# Side-chain swaps in a minibinder against GrpE

The target was protein GrpE from a Nitrososphaeria archaeon.

Target sequence: MRCHPLNYCIEMSTEERNELEELKKENQELKTQILYLQAELDNMRKLIEKEVDRAKQQITEKLVVNLIYVYEGLERALSTVREDKEDPFIEGIKILFKEIEKMLEEENVRVLESVGKKFDPFIHEAVGYVNNEELEDGTIVAEVARGYTLKGKLLRPARVIVVKNKKSDNR

Starting binder sequence: MSSSSLEELEALLEYYKEALEPLEEFVNYKPPDKGDKAFQELKKKLEDFRKQIEKELEEVRRRKR

Predicted starting complex, target first:
Amino acid sequence: MRCHPLNYCIEMSTEERNELEELKKENQELKTQILYLQAELDNMRKLIEKEVDRAKQQITEKLVVNLIYVYEGLERALSTVREDKEDPFIEGIKILFKEIEKMLEEENVRVLESVGKKFDPFIHEAVGYVNNEELEDGTIVAEVARGYTLKGKLLRPARVIVVKNKKSDNR
Amino acid sequence: MSSSSLEELEALLEYYKEALEPLEEFVNYKPPDKGDKAFQELKKKLEDFRKQIEKELEEVRRRKR
């Protein structure tokens, strides 16, 4: 656009007018292309956000699994130490054990109930069988390793020992 | 990928790293003979966990650059 600052317009040649129209068309085409690219970028951003959220969840699950391993390691270590001593080291470990319990609860980690329940292959892993005619077939009699859920999702199955009785009516 | 999501993940990893520090200090203290095997197993678990945290932190910081 070529106008004098005081709104006096200079007469334009036919060639200058055609050149201005070509630039306006090109400008409009570029604006349209910008809108399409912006829409494409917005779609890609939404896809990336979904992938980032999934990756964040996967990393969080790995961190929680390792926190559970540390928690269980502390539990075993505390079980081998005599508690009849007033030892600041043991009291420090007990405090840290409680802190880790709080961290697991804050992440919505839940312990599966196993002993006395019926074996459920969706949440339990049978690692052994026993014969006990006093109990119904499929009853869990012992827990070898605790199972956990994270926000309702199975994180680790409970490893259990299950009753498996021989049928009495046929071989 | 938003820089806010990476900052949140970095903060989470730092939180776990800081939570491990007192435990790592305690594993240098050896309880009487009965706890030695369990204590060494705990130390290994802590070392593996720290390595995982450091690996993930390095990756997050690389992506922020």

All structures, and every verdict on whether a swap helped, hurt or left binding alone, were computed rather than measured.

## Design 1: E41M and F49R

E41M with F49R was predicted to weaken binding greatly. Binder Phe49 had rested against target Leu63, Asn66 and Leu67, while Glu41 only grazed the target. No reliable complex emerged. A charge beside those leucines was the likelier cause, though the swaps were not tested apart.

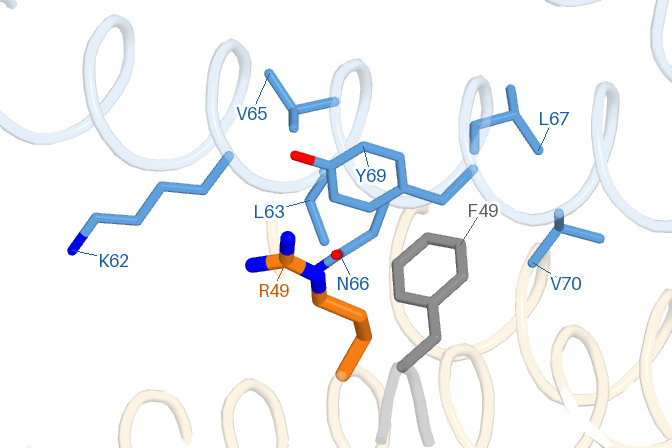
F49R overlaid on the earlier pose, with the old side chain gray, the new one orange, and target residues including Leu63, Asn66 and Leu67 blue. Dashes in these pictures mark polar contacts in a single prediction; the text counts only contacts that most of the models share.

## Design 2: Y16Q, P22Q and E56Y

Y16Q, P22Q and E56Y made a far poorer predicted binder, with no dependable placement. Binder Tyr16 had covered target Leu63, Leu67 and Met103, while Pro22 met target Leu96 and Glu56 met target Ile59. The polar glutamines may have suited this oily surface badly.

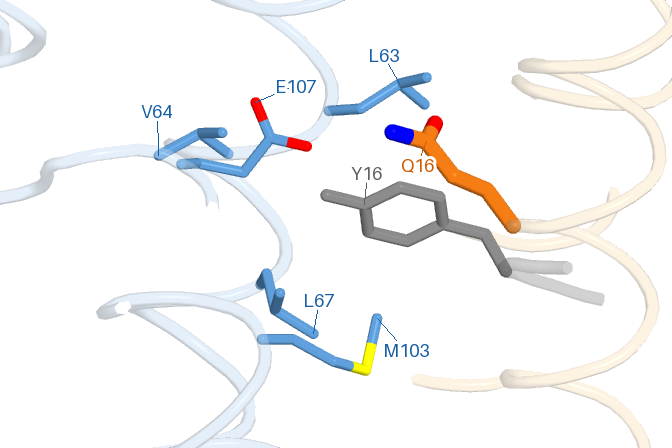
Y16Q beside target Leu63, Leu67 and Met103.

## Design 3: K45D and E54D

K45D and E54D were computed to be favorable, and both entered the working design. Binder Lys45 had leaned on target Tyr69, whereas Asp45 only brushed Tyr69 and Val70. Position 54 made no lasting contact either way. Binder Gln52 gained contact with target Lys62, and Phe39 left target Phe89. These shifts did not clearly explain the improvement.

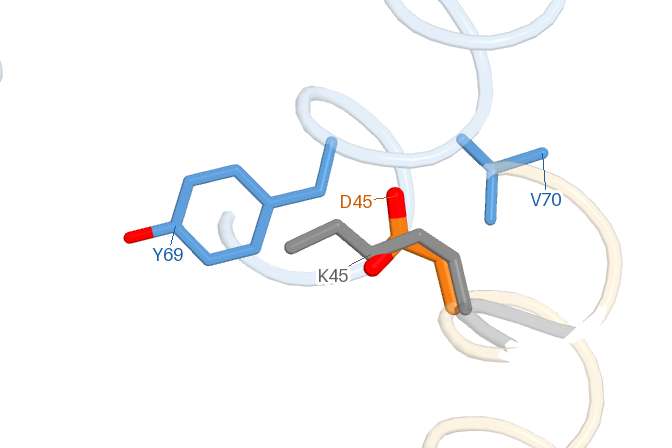
K45D near target Tyr69 and Val70.

## Design 4: L9W, L42W and Q52H

L9W, L42W and Q52H were predicted to impair binding and were dropped. Both tryptophans kept the leucines' partners, and binder Trp42 also reached target Ile93. However, His52 lacked glutamine's hydrogen bond to target Asn66, and binder Leu23 parted from target Leu74, perhaps displaced by the added bulk.

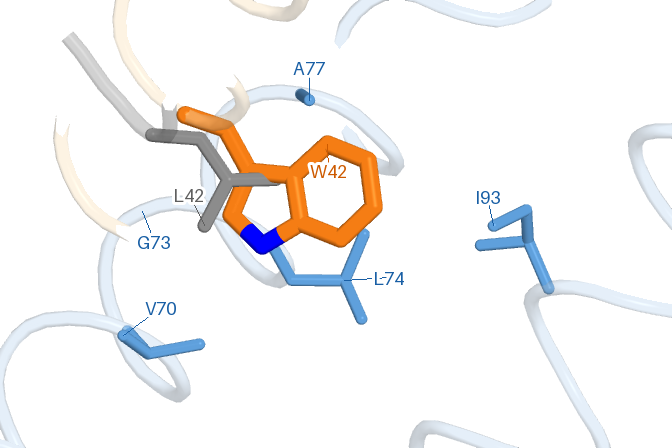
L42W among target Val70, Gly73, Leu74 and Ile93.

## Design 5: E8D and D33S

E8D and D33S left predicted binding about the same, so the working design stood. The shorter binder Asp8 still formed a salt bridge with target Lys56. In the binder's loop, Ser33 gave up only glancing contacts with target Thr80 and Arg82.

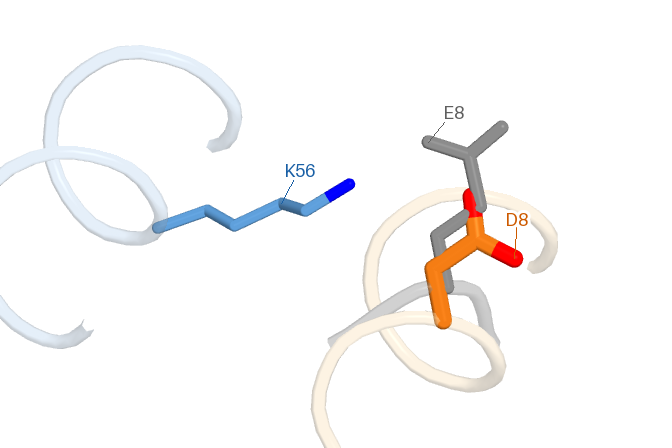
E8D with target Lys56.

## Design 6: Y29F and Q52R

Y29F and Q52R were computed to be strongly unfavorable. Binder Gln52 had hydrogen-bonded to target Asn66; arginine instead put a positive charge near target Lys62, suggesting repulsion. Binder Phe29 also lost the tyrosine's contact with target Phe89, so either swap could have contributed.

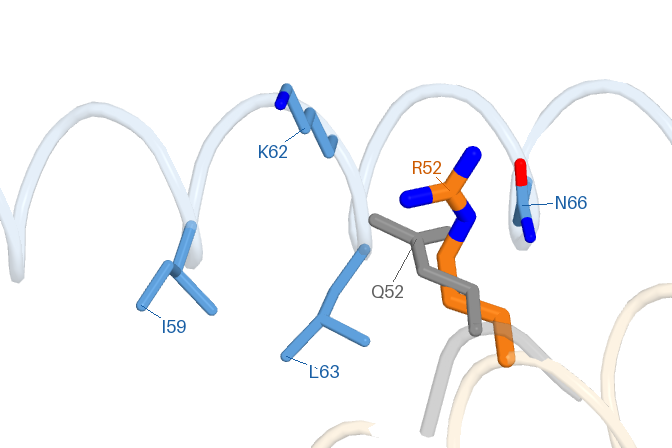
Q52R near target Lys62 and Asn66.

## Design 7: L12Y, F26I and K34Y

L12Y, F26I and K34Y gave a better predicted binder, which became the working design. Binder Tyr12 kept leucine's packing and added hydrogen bonds to target Thr60 and Glu107. Ile26 touched target Gly92 and Leu96 as well as Phe89 and Ile93.

Where binder Lys34 had made no stable contact, Tyr34 settled against target Val81, Phe89 and Ile90 and hydrogen-bonded to Asp87. Tyrosine combines a broad ring with a polar tip, which plausibly suited both mixed patches, but no swap could be credited alone.

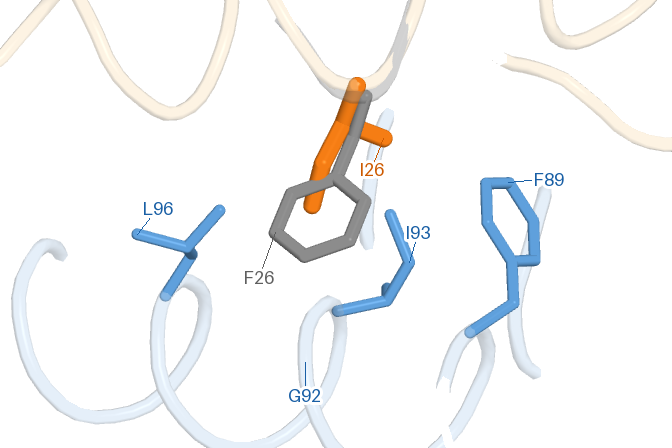
F26I beside target Phe89, Gly92, Ile93 and Leu96.

## Design 8: S5E, F49S and I53M

S5E, F49S and I53M were predicted to impair binding severely, and no trustworthy complex resulted. Binder Ser5 and Ile53 had hardly reached the target. Suspicion therefore fell on position 49, where a small, polar serine could hardly replace a ring covering target Leu63 and Leu67.

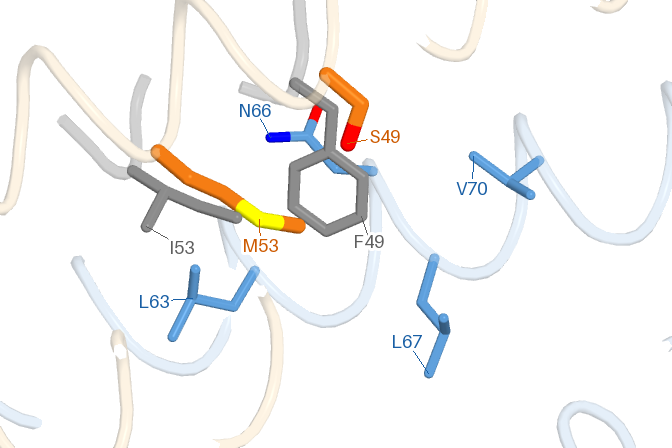
F49S and I53M near target Leu63, Asn66 and Leu67.

## Design 9: Y15K, A19V and I26E

Y15K, A19V and I26E were computed to be roughly neutral and were not kept. Binder positions 15 and 19 stayed against target Met103, and Lys15 added a salt bridge to target Glu106. Glu26 lost target Phe89 and Gly92. Gains and losses may have cancelled, or each may have mattered little.

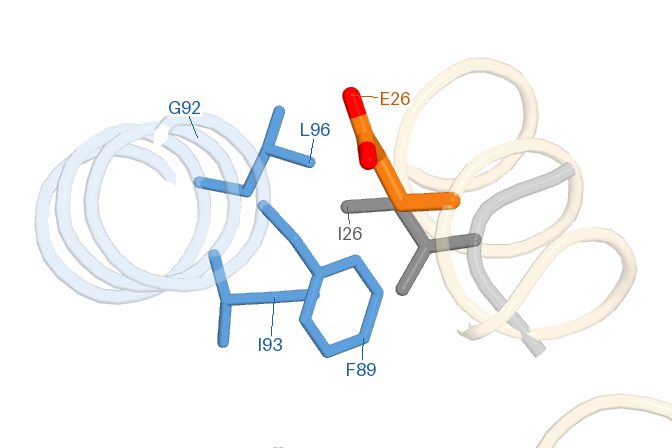
I26E with target Phe89, Gly92, Ile93 and Leu96.

## Design 10: A19V, A38E and Q52E

With A19V, A38E and Q52E, predicted binding hardly moved, and the working design stayed. Binder Val19 kept target Met103, and Glu38 extended beyond target Ala77 to Arg76 and Thr80. Glu52 traded the hydrogen bond to target Asn66 for a salt bridge with Lys62. Bridges to target Lys56 and Arg76 disappeared, possibly offsetting the gains.

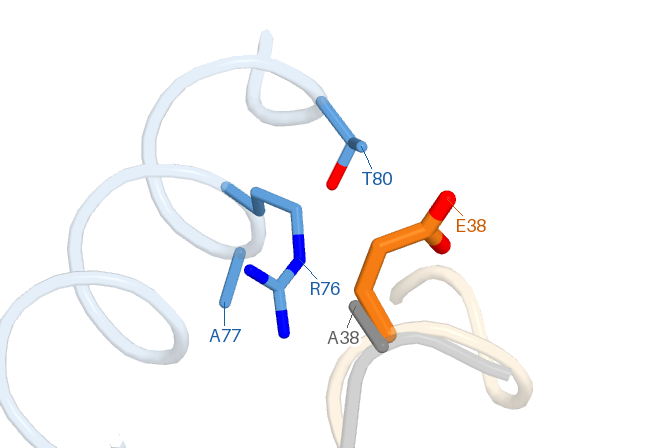
A38E beside target Arg76, Ala77 and Thr80.

## Design 11: Y16E, P22A and F39Y

Y16E, P22A and F39Y produced a much poorer predicted binder that could not be placed reliably. Binder Tyr16 had covered target Leu63, Leu67 and Met103 and hydrogen-bonded to Glu107. Glutamate there would face both oily residues and a like charge. Disturbed contacts with target Leu96 and Phe89, partners of the other two positions, may also have contributed.

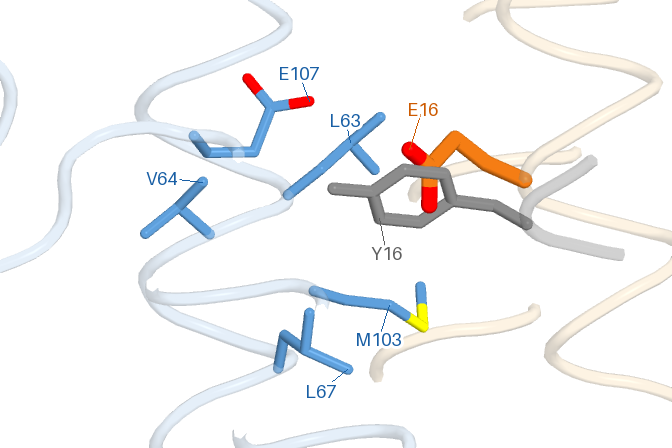
Y16E among target Leu63, Leu67, Met103 and Glu107.

## Design 12: L23Q, D45N and L46G

L23Q, D45N and L46G were predicted to weaken binding sharply, leaving no credible bound structure. Binder Leu23 had contacted target Leu74, Leu96 and Ile100, and Leu46 had covered target Val70; binder Asp45 was marginal. Glycine removes the side chain and tends to destabilize helices, so both packing and fold may have suffered.

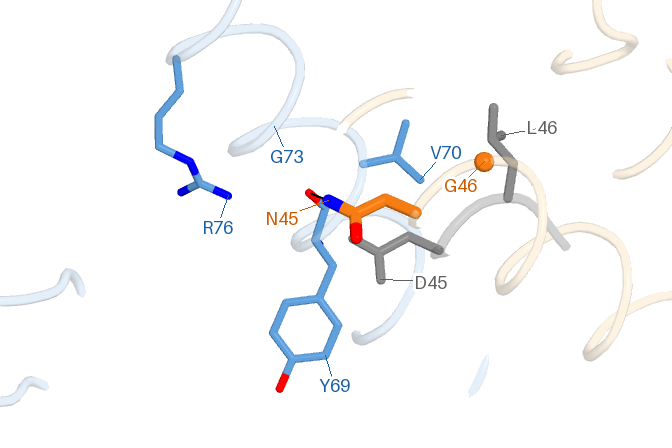
D45N and L46G near target Tyr69, Val70 and Gly73.

## Design 13: S5D and Y16M

S5D with Y16M was computed to be unfavorable. Binder Asp5 gained a salt bridge to target Lys56. Met16 retained target Leu67 and Met103 but lost Leu63 and the hydrogen bond to Glu107. Hydrophobicity apparently replaced only part of what tyrosine supplied.

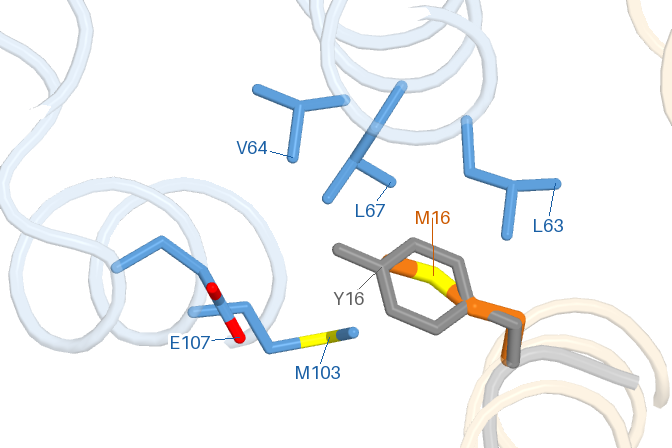
Y16M beside target Leu63, Leu67, Met103 and Glu107.

## Design 14: L9Y and F39Y

L9Y and F39Y made a poorer predicted binder. Binder Tyr9 met target Ile59 as leucine had, but Tyr39 lost phenylalanine's contacts with target Ala77 and Phe89. The hydrogen bond from binder Tyr34 to target Asp87 also vanished, so the extra hydroxyl at position 39 may have unsettled the nearby loop.

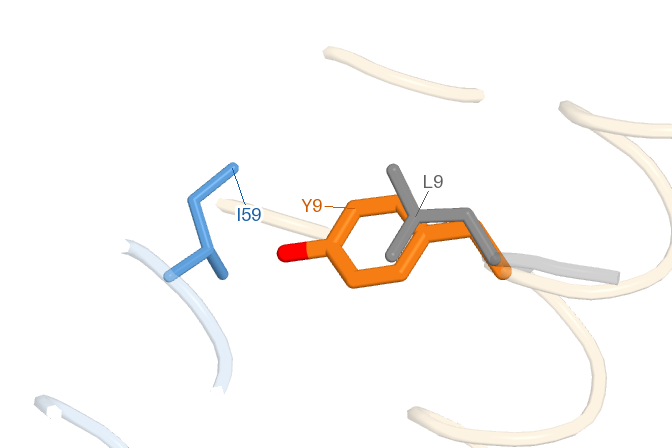
L9Y with target Ile59.

## Design 15: I26E and A38E

I26E and A38E were predicted to leave binding essentially unchanged and were not adopted. Of isoleucine's partners, binder Glu26 kept only target Leu96, while Glu38 again reached target Arg76 and Thr80. Together with design 9, this suggested that full hydrophobic packing at position 26 was dispensable.

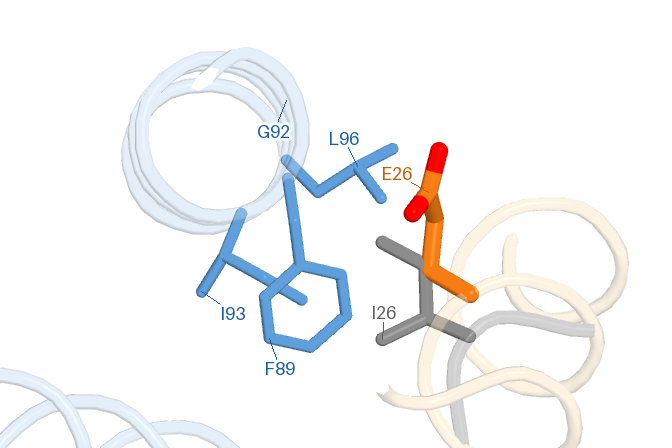
I26E near target Phe89, Ile93 and Leu96.

## Design 16: L13P, I53V and E56H

L13P, I53V and E56H were computed to be highly unfavorable, with no convincing complex. Binder Leu13 had sat against target Leu63, which Ile53 skimmed, and Glu56 against target Ile59. Proline cannot donate a backbone hydrogen bond, so disruption of the binder's first helix was a plausible cause.

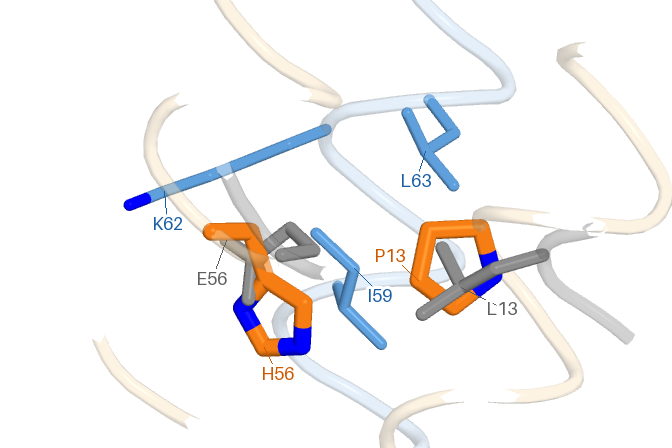
L13P and E56H near target Ile59, Lys62 and Leu63.

## Design 17: L23Y and F49I

L23Y and F49I were predicted to weaken binding. Binder Tyr23 kept leucine's partners and added hydrogen bonds to the target backbone at Leu96 and Ile100. Ile49, however, touched only target Asn66, leaving Leu63 and Leu67. Losing the ring's reach may have outweighed the new bonds.

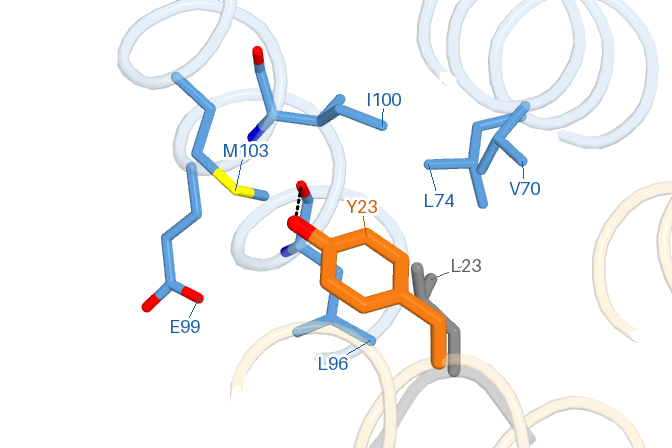
L23Y among target Leu74, Leu96, Ile100 and Met103.

## Design 18: S5E, L23I and F49V

S5E, L23I and F49V yielded a far poorer predicted binder whose placement was uncertain. Binder Ser5 had been peripheral, and Ile23 preserved leucine's oily character. Valine was probably too short to replace Phe49 against target Leu63 and Leu67, although the swap was not isolated.

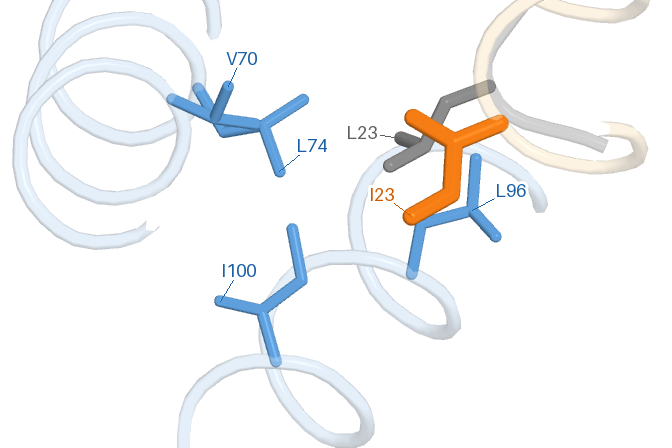
L23I beside target Leu74, Leu96 and Ile100.

## Design 19: E8D, L9M and L23Q

E8D, L9M and L23Q made a comparable predicted binder and were not carried forward. Binder Asp8 lost the salt bridge to target Lys56, while Met9 touched both Lys56 and Ile59. Binder Gln23 left target Leu74 but hydrogen-bonded to the backbone of Leu96. This tolerance suggested that L23Q alone had not caused the outcome of design 12.

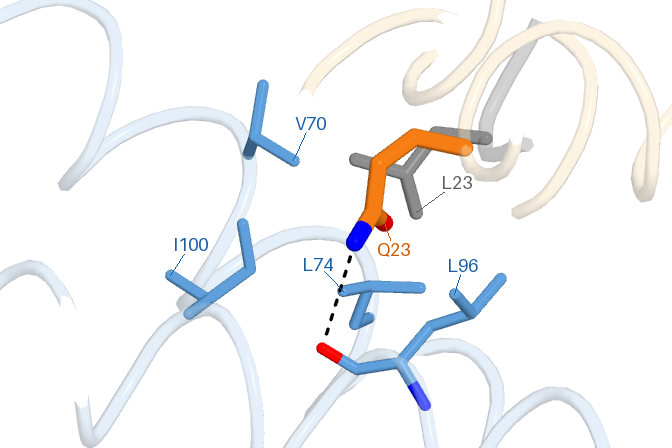
L23Q near target Leu74, Leu96 and Ile100.

## The final design

Design 7 was the best overall, carrying K45D and E54D together with L12Y, F26I and K34Y. It was a far better predicted binder than the start, with a confidently modelled interface.

Final sequence: MSSSSLEELEAYLEYYKEALEPLEEIVNYKPPDYGDKAFQELKKDLEDFRKQIDKELEEVRRRKR

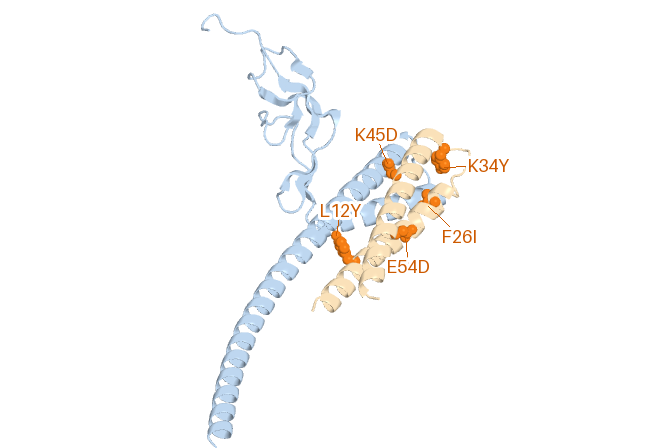
The final complex, with the target pale blue, the binder pale orange, and side chains that differ from the start as orange spheres.

## What GrpE wants from a binder

The predictions favored aromatic rings at binder positions 16 and 49, covering target Leu63 and Leu67, with Tyr16 also reaching target Met103 and Glu107. Every design that replaced either ring fared worse, though always alongside other swaps. The preferred design surrounded this core with leucines at positions 9, 13, 42 and 46.

Tyrosines at binder positions 12 and 34 belonged to the favored combination, adding packing and hydrogen bonds near target Glu107 and Asp87, respectively. Beside target Lys62, position 52 accommodated glutamine or glutamate. Positions 15, 23, 26 and 38 tolerated the polar or charged residues in several neutral designs, and new salt bridges brought no evident net gain.

The predictions argued against small or polar replacements for the central rings, a positive charge at position 52, and proline or glycine in place of the helical leucines. More tentatively, they also disfavored larger aromatic side chains at positions 9, 39 and 42.